A nanobody against Toxin 50, mutation by mutation

The surface our nanobody covers on Toxin 50, a protein from the Terrabacteria group, is made mostly of strands and neighbouring loops, with lysines set among nonpolar side chains. Every structure and outcome here comes from computation, and none has been measured.

The target sequence is MTTYPSHNKVNVGQQEKHIPGTNNYKNEIAKGKVKSIIKGDANDVQRLLDEKAGTGTMIGNNKERVNFGEVIGQYVDPNTGIATDTTVGIIHYGKNGAHIVPARPK

The starting nanobody is QVQLVESGGGLVQAGGSLRLSCAASGITFRYFDMAWYRQDPGKQRALVARIKTDGSTNYDDSVKGRFTISRDNAKNTVHLQMNSLKPEDTAVYYCNANIEDYFLNYWGQGTQVTVSS

The predicted pose of the binder on its target:
């Protein structure tokens, strides 16, 4: 299992692009983007990372698909805009921390 | 099924104009950044122009001031107005649709643009 040195630390700026009510989320929506959304806040994401990072399947060098075993948010379908509850997310590992993007439930 | 269908290519004299069109189906068009790329024989595709979901644009320096990208979200089309064409603009031009968050990256089949002296 490959991990980044900071795999347990949330990149709050990146994560907030997926948290409704934050300025970063509002900016992404104002740009016309479709964004899957996290249930809760950056502290909830930090708990999910602490519990489940490294337990999933790596995608390339810096992403990991994880079934978190609880609803973590909603996948927003880029073709329909329909939001669907999901337990699945992709952890994006980076130099300044990680963030979770909710993914299509399977 | 996602399709991007280019049209408007062809043969034109130097100094002339062409308007490329790309019709998209099978996607929610307004969510995609749209772009035109060109490909020369034996080379990788190179960005010519991009128009993002917010309407902002980027151009390769070699076409700035001569080419204009536009989108029509109601008709699911993106266009490239190519003015003051030069023989160096000769290439196959490809329509591209992209959403990075979703790892979605679609390509058209390409349309030939040939600019004669």
């Amino acid at each position: 299992m490959t991990t980044y040195p900071s795999h347990n630390k949330v990149n709050v700026g990146q994560q907030e692009k997926h948290i409704p009510g934050t300025n970063n989320y509002k900016n992404e929506i104002a740009k016309g983007k479709v964004k899957s959304i996290i249930k809760g806040d950056a502290n909830d994401v930090q708990r999910l990372l602490d519990e489940k990072a490294g337990t999933g399947t790596m995608i390339g060098n810096n992403k990991e698909r994880v079934n978190f075993g609880e609803v973590i948010g909603q996948y927003v379908d880029p073709n329909t805009g329909i939001a669907t509850d999901t337990t699945v997310g992709i952890i994006h590992y980076g130099k300044n921390g990680a963030h979770i993007v909710p993914a299509r439930p399977k | 099924q996602v399709q991007l269908v280019e049209s408007g290519g062809g043969l034109v004299q130097a100094g002339g104009s062409l308007r490329l069109s790309c019709a998209a189906s099978g996607i929610t068009f307004r969510y995609f950044d749209m772009a035109w790329y060109r490909q020369d024989p034996g080379k990788q595709r190179a960005l010519v122009a991009r128009i993002k979901t917010d309407g902002s644009t980027n151009y390769d320096d070699s076409v700035k001031g001569r080419f204009t990208i536009s989108r029509d979200n109601a008709k699911n089309t993106v266009h490239l107005q190519m003015n003051s064409l030069k023989p160096e603009d000769t290439a196959v031009y490809y329509c591209n649709a992209n959403i990075e968050d979703y790892f979605l990256n679609y390509w058209g089949q390409g349309t030939q643009v040939t600019v004669s002296s």

Numbering runs sequentially along each chain, with no antibody scheme. In the binder's CDR1, T28 hydrogen bonds to the backbone of target N79, and Y31 rests on target V34 and P78. CDR2 touches target K31. In CDR3, D101 forms a salt bridge with target K35, Y102 nestles among target V34, S36, Y75, V76 and P78, F103 lies against target K63 and I90, and L104 meets target P78.

We begin with F103→D on the binder: predicted binding goes up from the start. The phenylalanine leans on target K63 and I90, whereas the aspartate pairs its negative charge with K63, apparently a worthwhile trade. CDR2 loses some contact with target K31, while binder I99 reaches target P78. We carry this mutation forward.

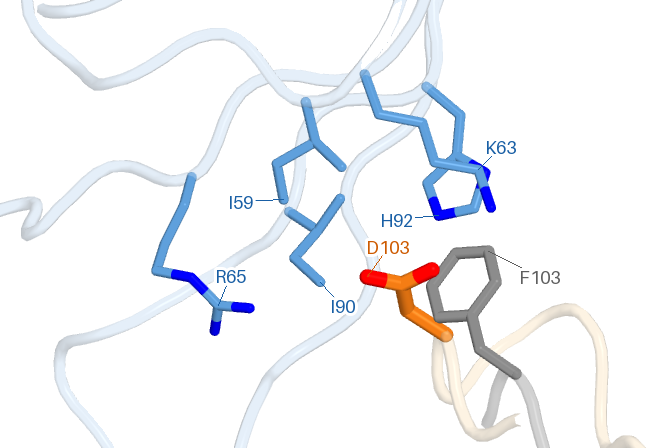
F103→D, with the old side chain gray, the new one orange, and target residues including K63, R65 and I90 blue. These views use one predicted model apiece and draw its polar contacts as dashes; only those that persist from model to model count as bonds in the text.

T28→I appears inconsequential for predicted binding. Hydrogen bonding to target N79 gives way to nonpolar contact with the same residue. Binder D101 gains contact with target V101, but binder D103 loses its salt bridge. The gains and losses may cancel, and we keep the threonine.

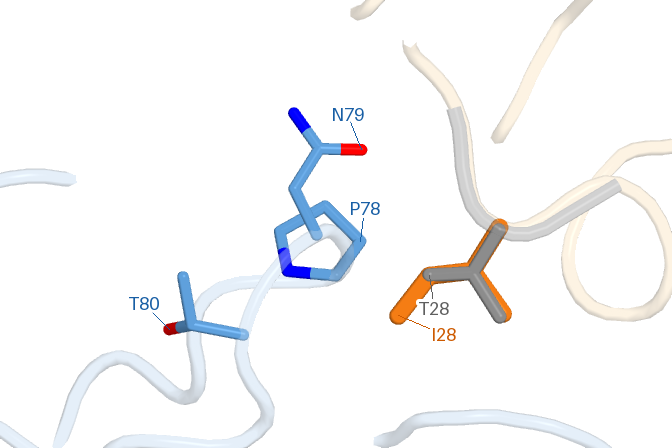
T28→I beside target P78, N79 and T80.

What Y31→W produces is much weaker predicted binding. The tyrosine sits on target V34 and P78, and with tryptophan the nanobody cannot be placed reliably. The larger ring may not fit there, so we keep tyrosine.

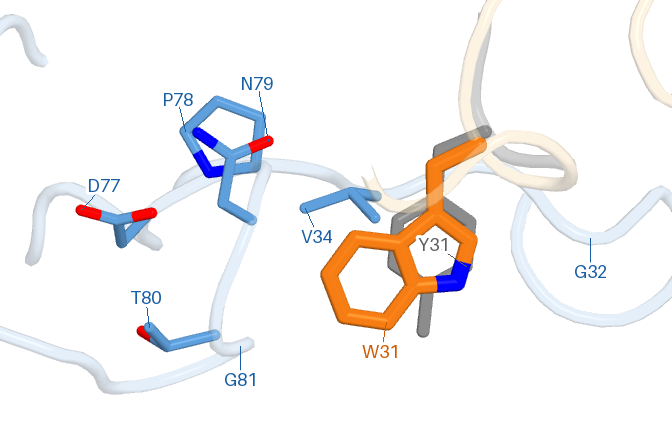
Y31→W with target V34, P78 and neighbouring residues.

With D103→V, the binder's predicted hold on the target tightens. Valine gives up the salt bridge to target K63 and restores packing against K63 and I90, while binder E100 takes over the charge pairing. A lysine has a hydrocarbon stem and a charged tip, and this arrangement seems to satisfy both. This becomes the best design so far.

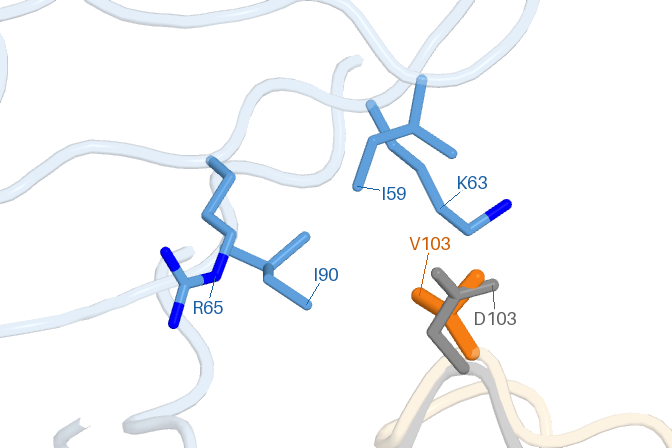
D103→V among target I59, K63, R65 and I90.

Now T28→I/D101→E on the binder: predicted binding rises sharply. I28 trades threonine's hydrogen bonding with target N79 for packing along target P78, N79 and T80, plus a hydrogen bond between its backbone and that of P78. E101 keeps the aspartate's contacts with target K35, H92 and V101 and, being a carbon longer, also hydrogen bonds to target H18. Binder F32 now meets target P78, and binder V103 meets target I59. Since T28→I made little difference earlier, it is tempting to credit the glutamate, but it is never tested alone. We carry both forward.

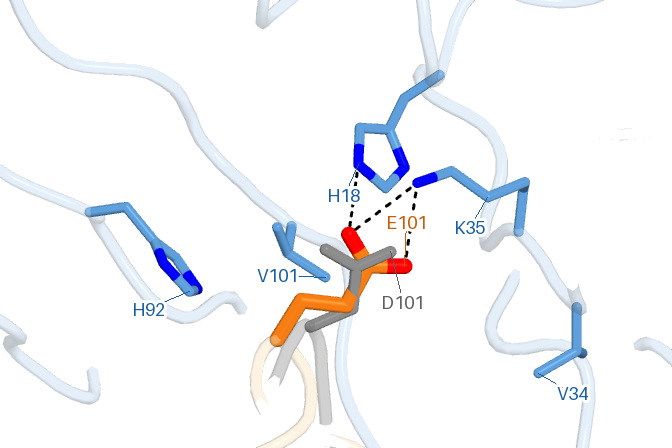
D101→E with target H18, K35, H92 and V101.

F32→T appears highly detrimental to predicted binding. The phenylalanine touches target P78, while threonine finds no lasting contact, and binder I28 loses its backbone hydrogen bond to that proline. The ring probably both covers the proline and supports CDR1, and it stays.

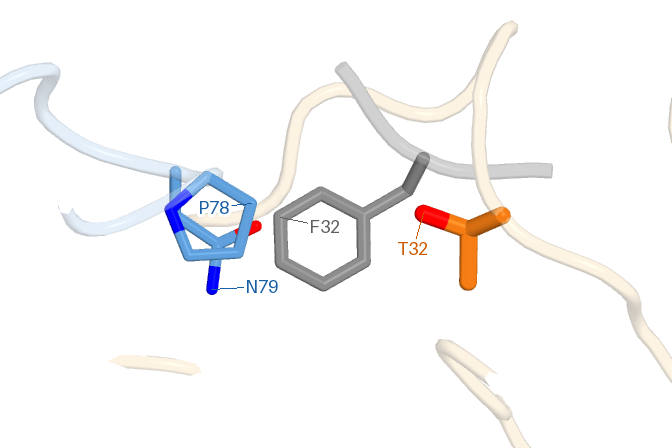
F32→T near target P78 and N79.

What Y102→H brings is far weaker modelled binding. The tyrosine hydrogen bonds to the backbone of target S36 and V76 and fits against target S36, Y75, P78 and V101. The histidine design has no dependable bound arrangement, perhaps because its smaller, more polar ring cannot span this site. We set it aside.

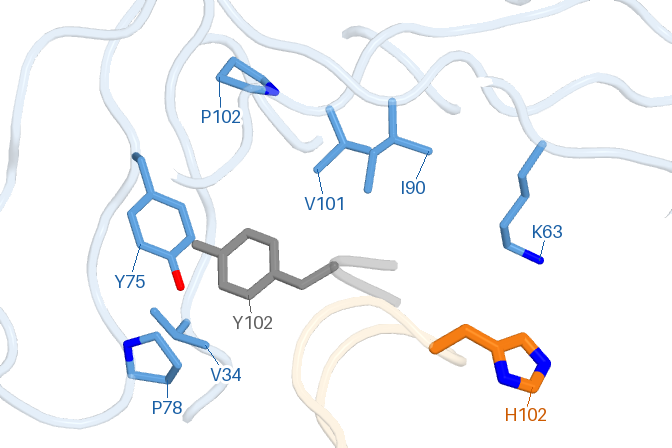
Y102→H laid onto the earlier design's pose, with target Y75, P78 and V101.

With Y102→F/Y106→H, the predicted hold loosens greatly, and the binder's placement becomes uncertain. Phenylalanine lacks the hydroxyl that Y102 can offer the target backbone, and histidine replaces a tyrosine that both touches and hydrogen bonds to target N79. Either loss could be responsible, and neither mutation is kept.

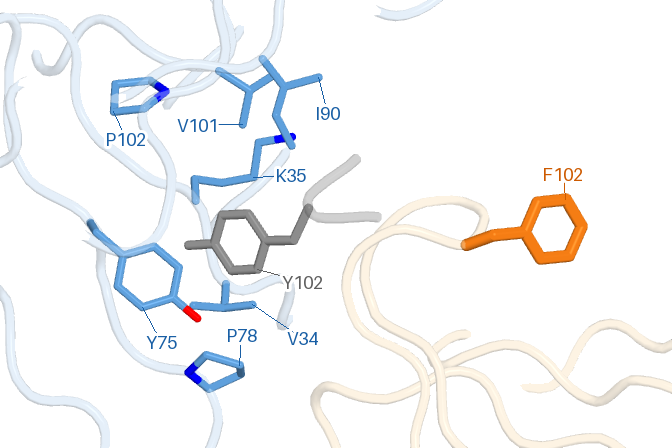
Y102→F laid onto the earlier design's pose, with target V34, Y75, P78 and V101.

Take Y106→D on the binder: predicted binding falls far below the best design so far. Aspartate makes no steady contact with the target, so the packing and hydrogen bond at target N79 both go. It is presumably too short to reach, and we retain the tyrosine.

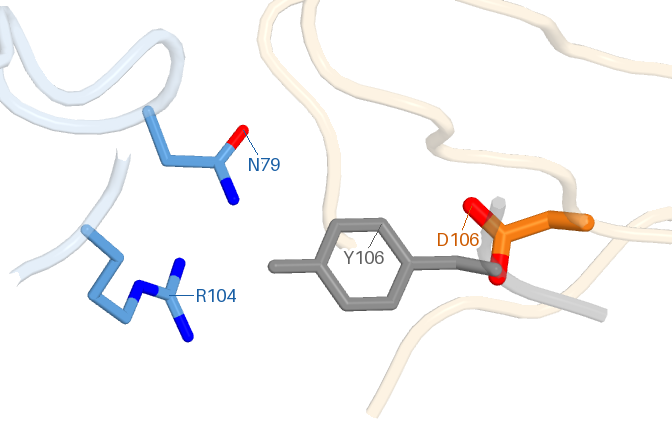
Y106→D with target N79 and R104.

Y31→H/F32→V appears very damaging to predicted binding. Histidine keeps contact with target V34 and hydrogen bonds to the backbone of target G32, but lets go of target K33 and P78. Valine also loses P78, and hydrogen bonds from binder I28 and Y106 disappear. Uncovering the proline is a plausible cause, though we cannot divide the blame. We drop both.

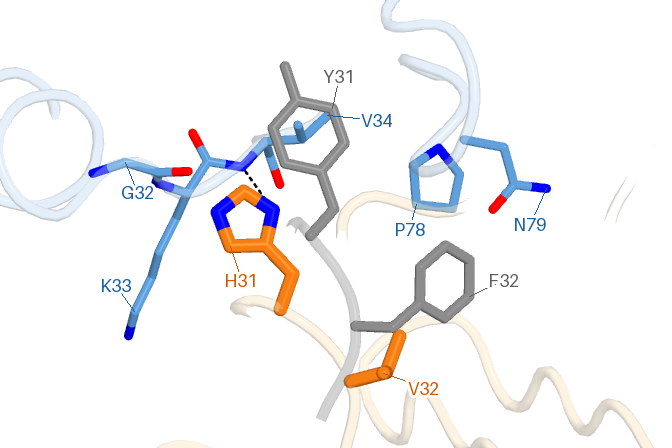
Y31→H/F32→V with target G32, K33, V34 and P78.

What V103→I yields is much weaker predicted binding, from just one added carbon. Isoleucine still touches target K63 and I90 but loses target I59, and the salt bridge from binder E100 to K63 breaks. Binder Y31 and Y106 lose contacts too, suggesting that the extra bulk shifts the whole fit. Valine stays.

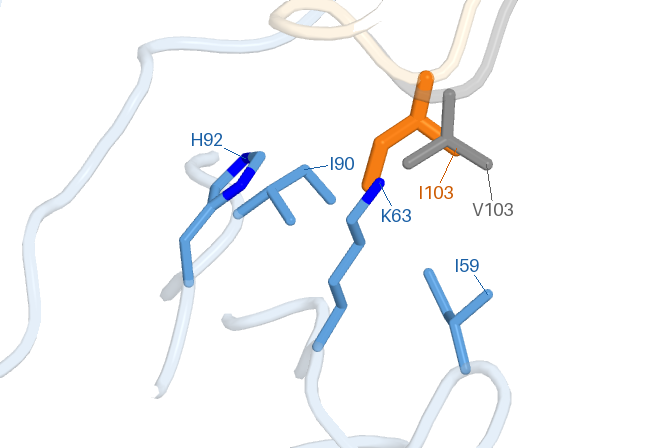
V103→I among target I59, K63, I90 and H92.

With E101→S/Y102→F, the computed grip slackens severely, and no trustworthy complex emerges. Serine has neither the charge that glutamate offers target K35 nor its reach toward target H18, and the tyrosine hydroxyl is missing again. Their effects cannot be separated, and we keep neither mutation.

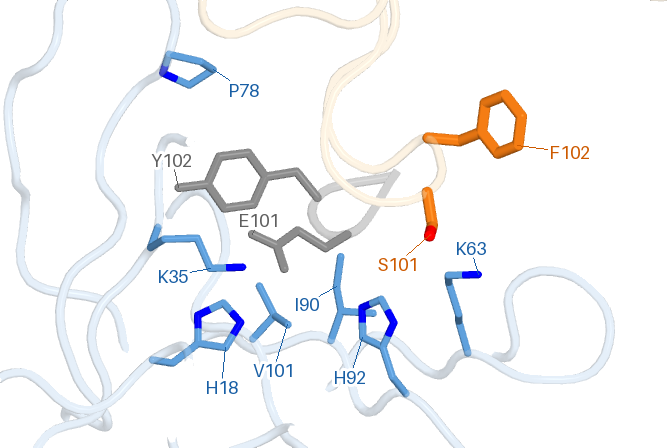
E101→S/Y102→F laid onto the earlier design's pose, with target H18, K35, P78 and H92.

Next is I99→F on the binder: predicted binding goes down. Phenylalanine keeps the contact with target P78 and adds target V34. However, binder Y31 loses target K33, binder E101 loses target V101, and binder V103 loses target I90. The ring seems to gain its contact at the expense of the rest, so isoleucine remains.

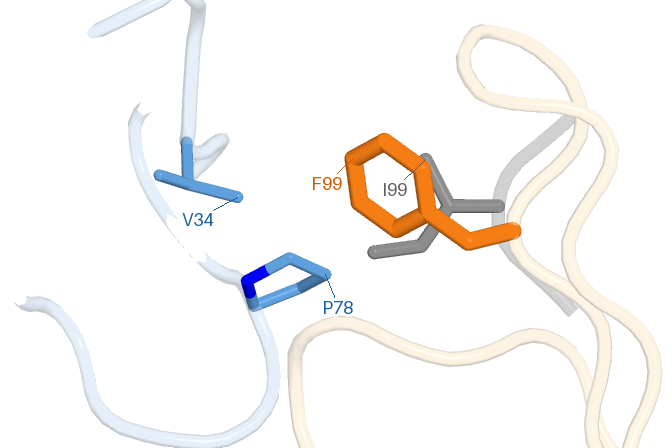
I99→F beside target V34 and P78.

E100→Q appears strongly detrimental to modelled binding, leaving the nanobody without a well-defined position. Glutamine is nearly the shape of glutamate but cannot form its salt bridge with target K63. That points to the charge as important, and we keep E100.

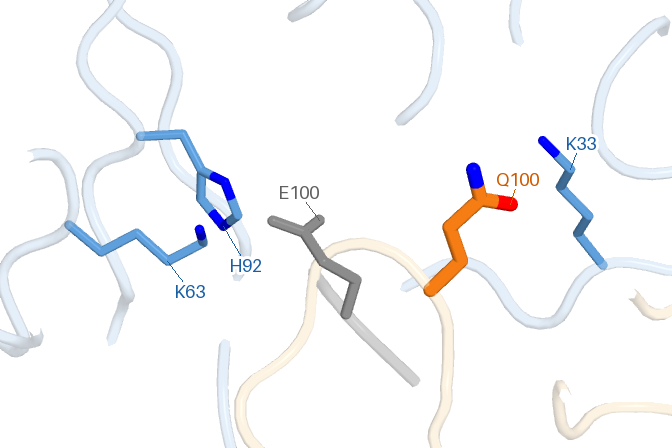
E100→Q laid onto the earlier design's pose, with target K33, K63 and H92.

What Y106→L gives us is far weaker predicted binding, with no reliable complex to inspect. Leucine's side chain could offer packing, but not the tyrosine's hydrogen bond to target N79. Together with the aspartate result, this suggests that the site suits a long ring with a polar tip. Tyrosine stays.

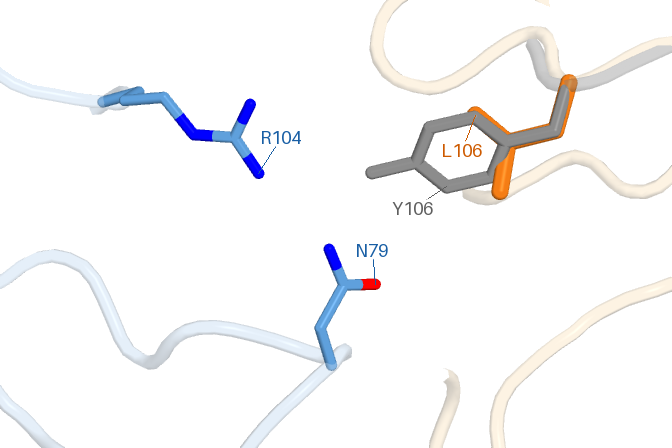
Y106→L laid onto the earlier design's pose, with target N79 and R104.

With E100→D, the expected hold becomes much looser, and the binder has no convincing placement. The charge that pairs with target K63 survives, but on a shorter side chain. Since glutamine also fares badly, the position seems to need both charge and reach, and we keep glutamate.

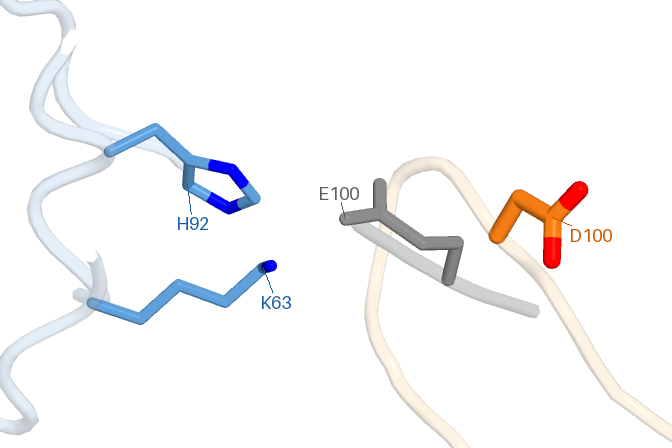
E100→D laid onto the earlier design's pose, with target K63 and H92.

Consider Y31→L on the binder: predicted binding drops steeply, and the bound arrangement is unclear. Branched leucine may be unable to copy the way a flat tyrosine lies across target K33, V34 and P78. With tryptophan also disfavored, both shape and size seem to matter, and Y31 stays.

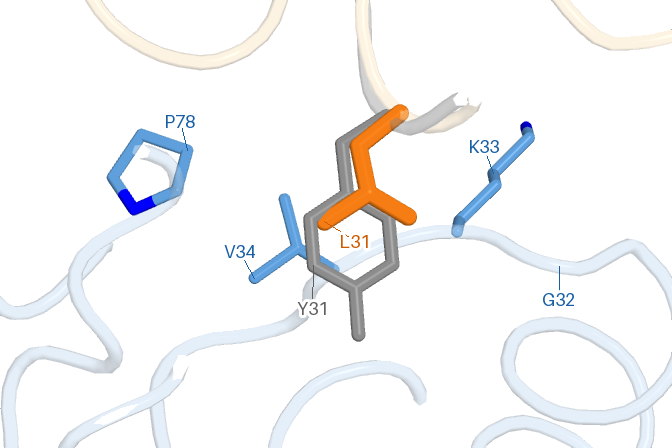
Y31→L laid onto the earlier design's pose, with target K33, V34 and P78.

E101→Q/V103→L appears very harmful to predicted binding and gives no credible complex. Glutamine removes the charge facing target K35, while leucine adds bulk where valine fits against target I59, K63 and I90. Either could explain the result, and both are discarded.

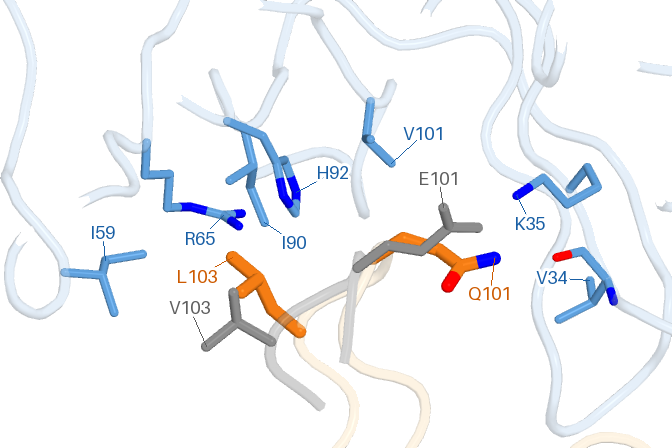
E101→Q/V103→L laid onto the earlier design's pose, with target K35, I59, I90 and H92.

The best design overall therefore carries T28→I/D101→E/F103→V. It is predicted to bind far better than the start, and its interface is modelled with confidence.

Its sequence is QVQLVESGGGLVQAGGSLRLSCAASGIIFRYFDMAWYRQDPGKQRALVARIKTDGSTNYDDSVKGRFTISRDNAKNTVHLQMNSLKPEDTAVYYCNANIEEYVLNYWGQGTQVTVSS

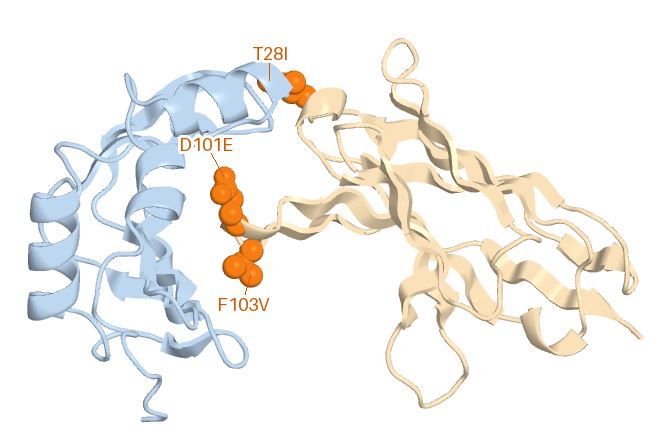
The whole final complex, with the target pale blue, the binder pale orange, and side chains that differ from the start as orange spheres.

So what does this target want? The predictions favor a binder whose CDR1 and CDR3 surround the target loop at P78 and N79. That means aromatic rings at binder Y31 and F32 and an aliphatic I99 against the proline, with Y106 reaching the asparagine. Binder I28 lies along the same loop, although threonine does about as well when the two are compared directly. Binder Y102 supplies a ring for packing along with hydrogen bonding to the target backbone.

The predictions also favor long, negatively charged side chains facing the lysines, with binder E100 at target K63 and binder E101 at target K35 and H18, next to a compact valine at binder position 103. They argue against extra bulk at binder positions 31, 99 and 103, against replacing the rings at 31, 32, 102 and 106 with smaller side chains, and against shortening or neutralizing E100. On this surface, even a single carbon can make a large difference to predicted binding.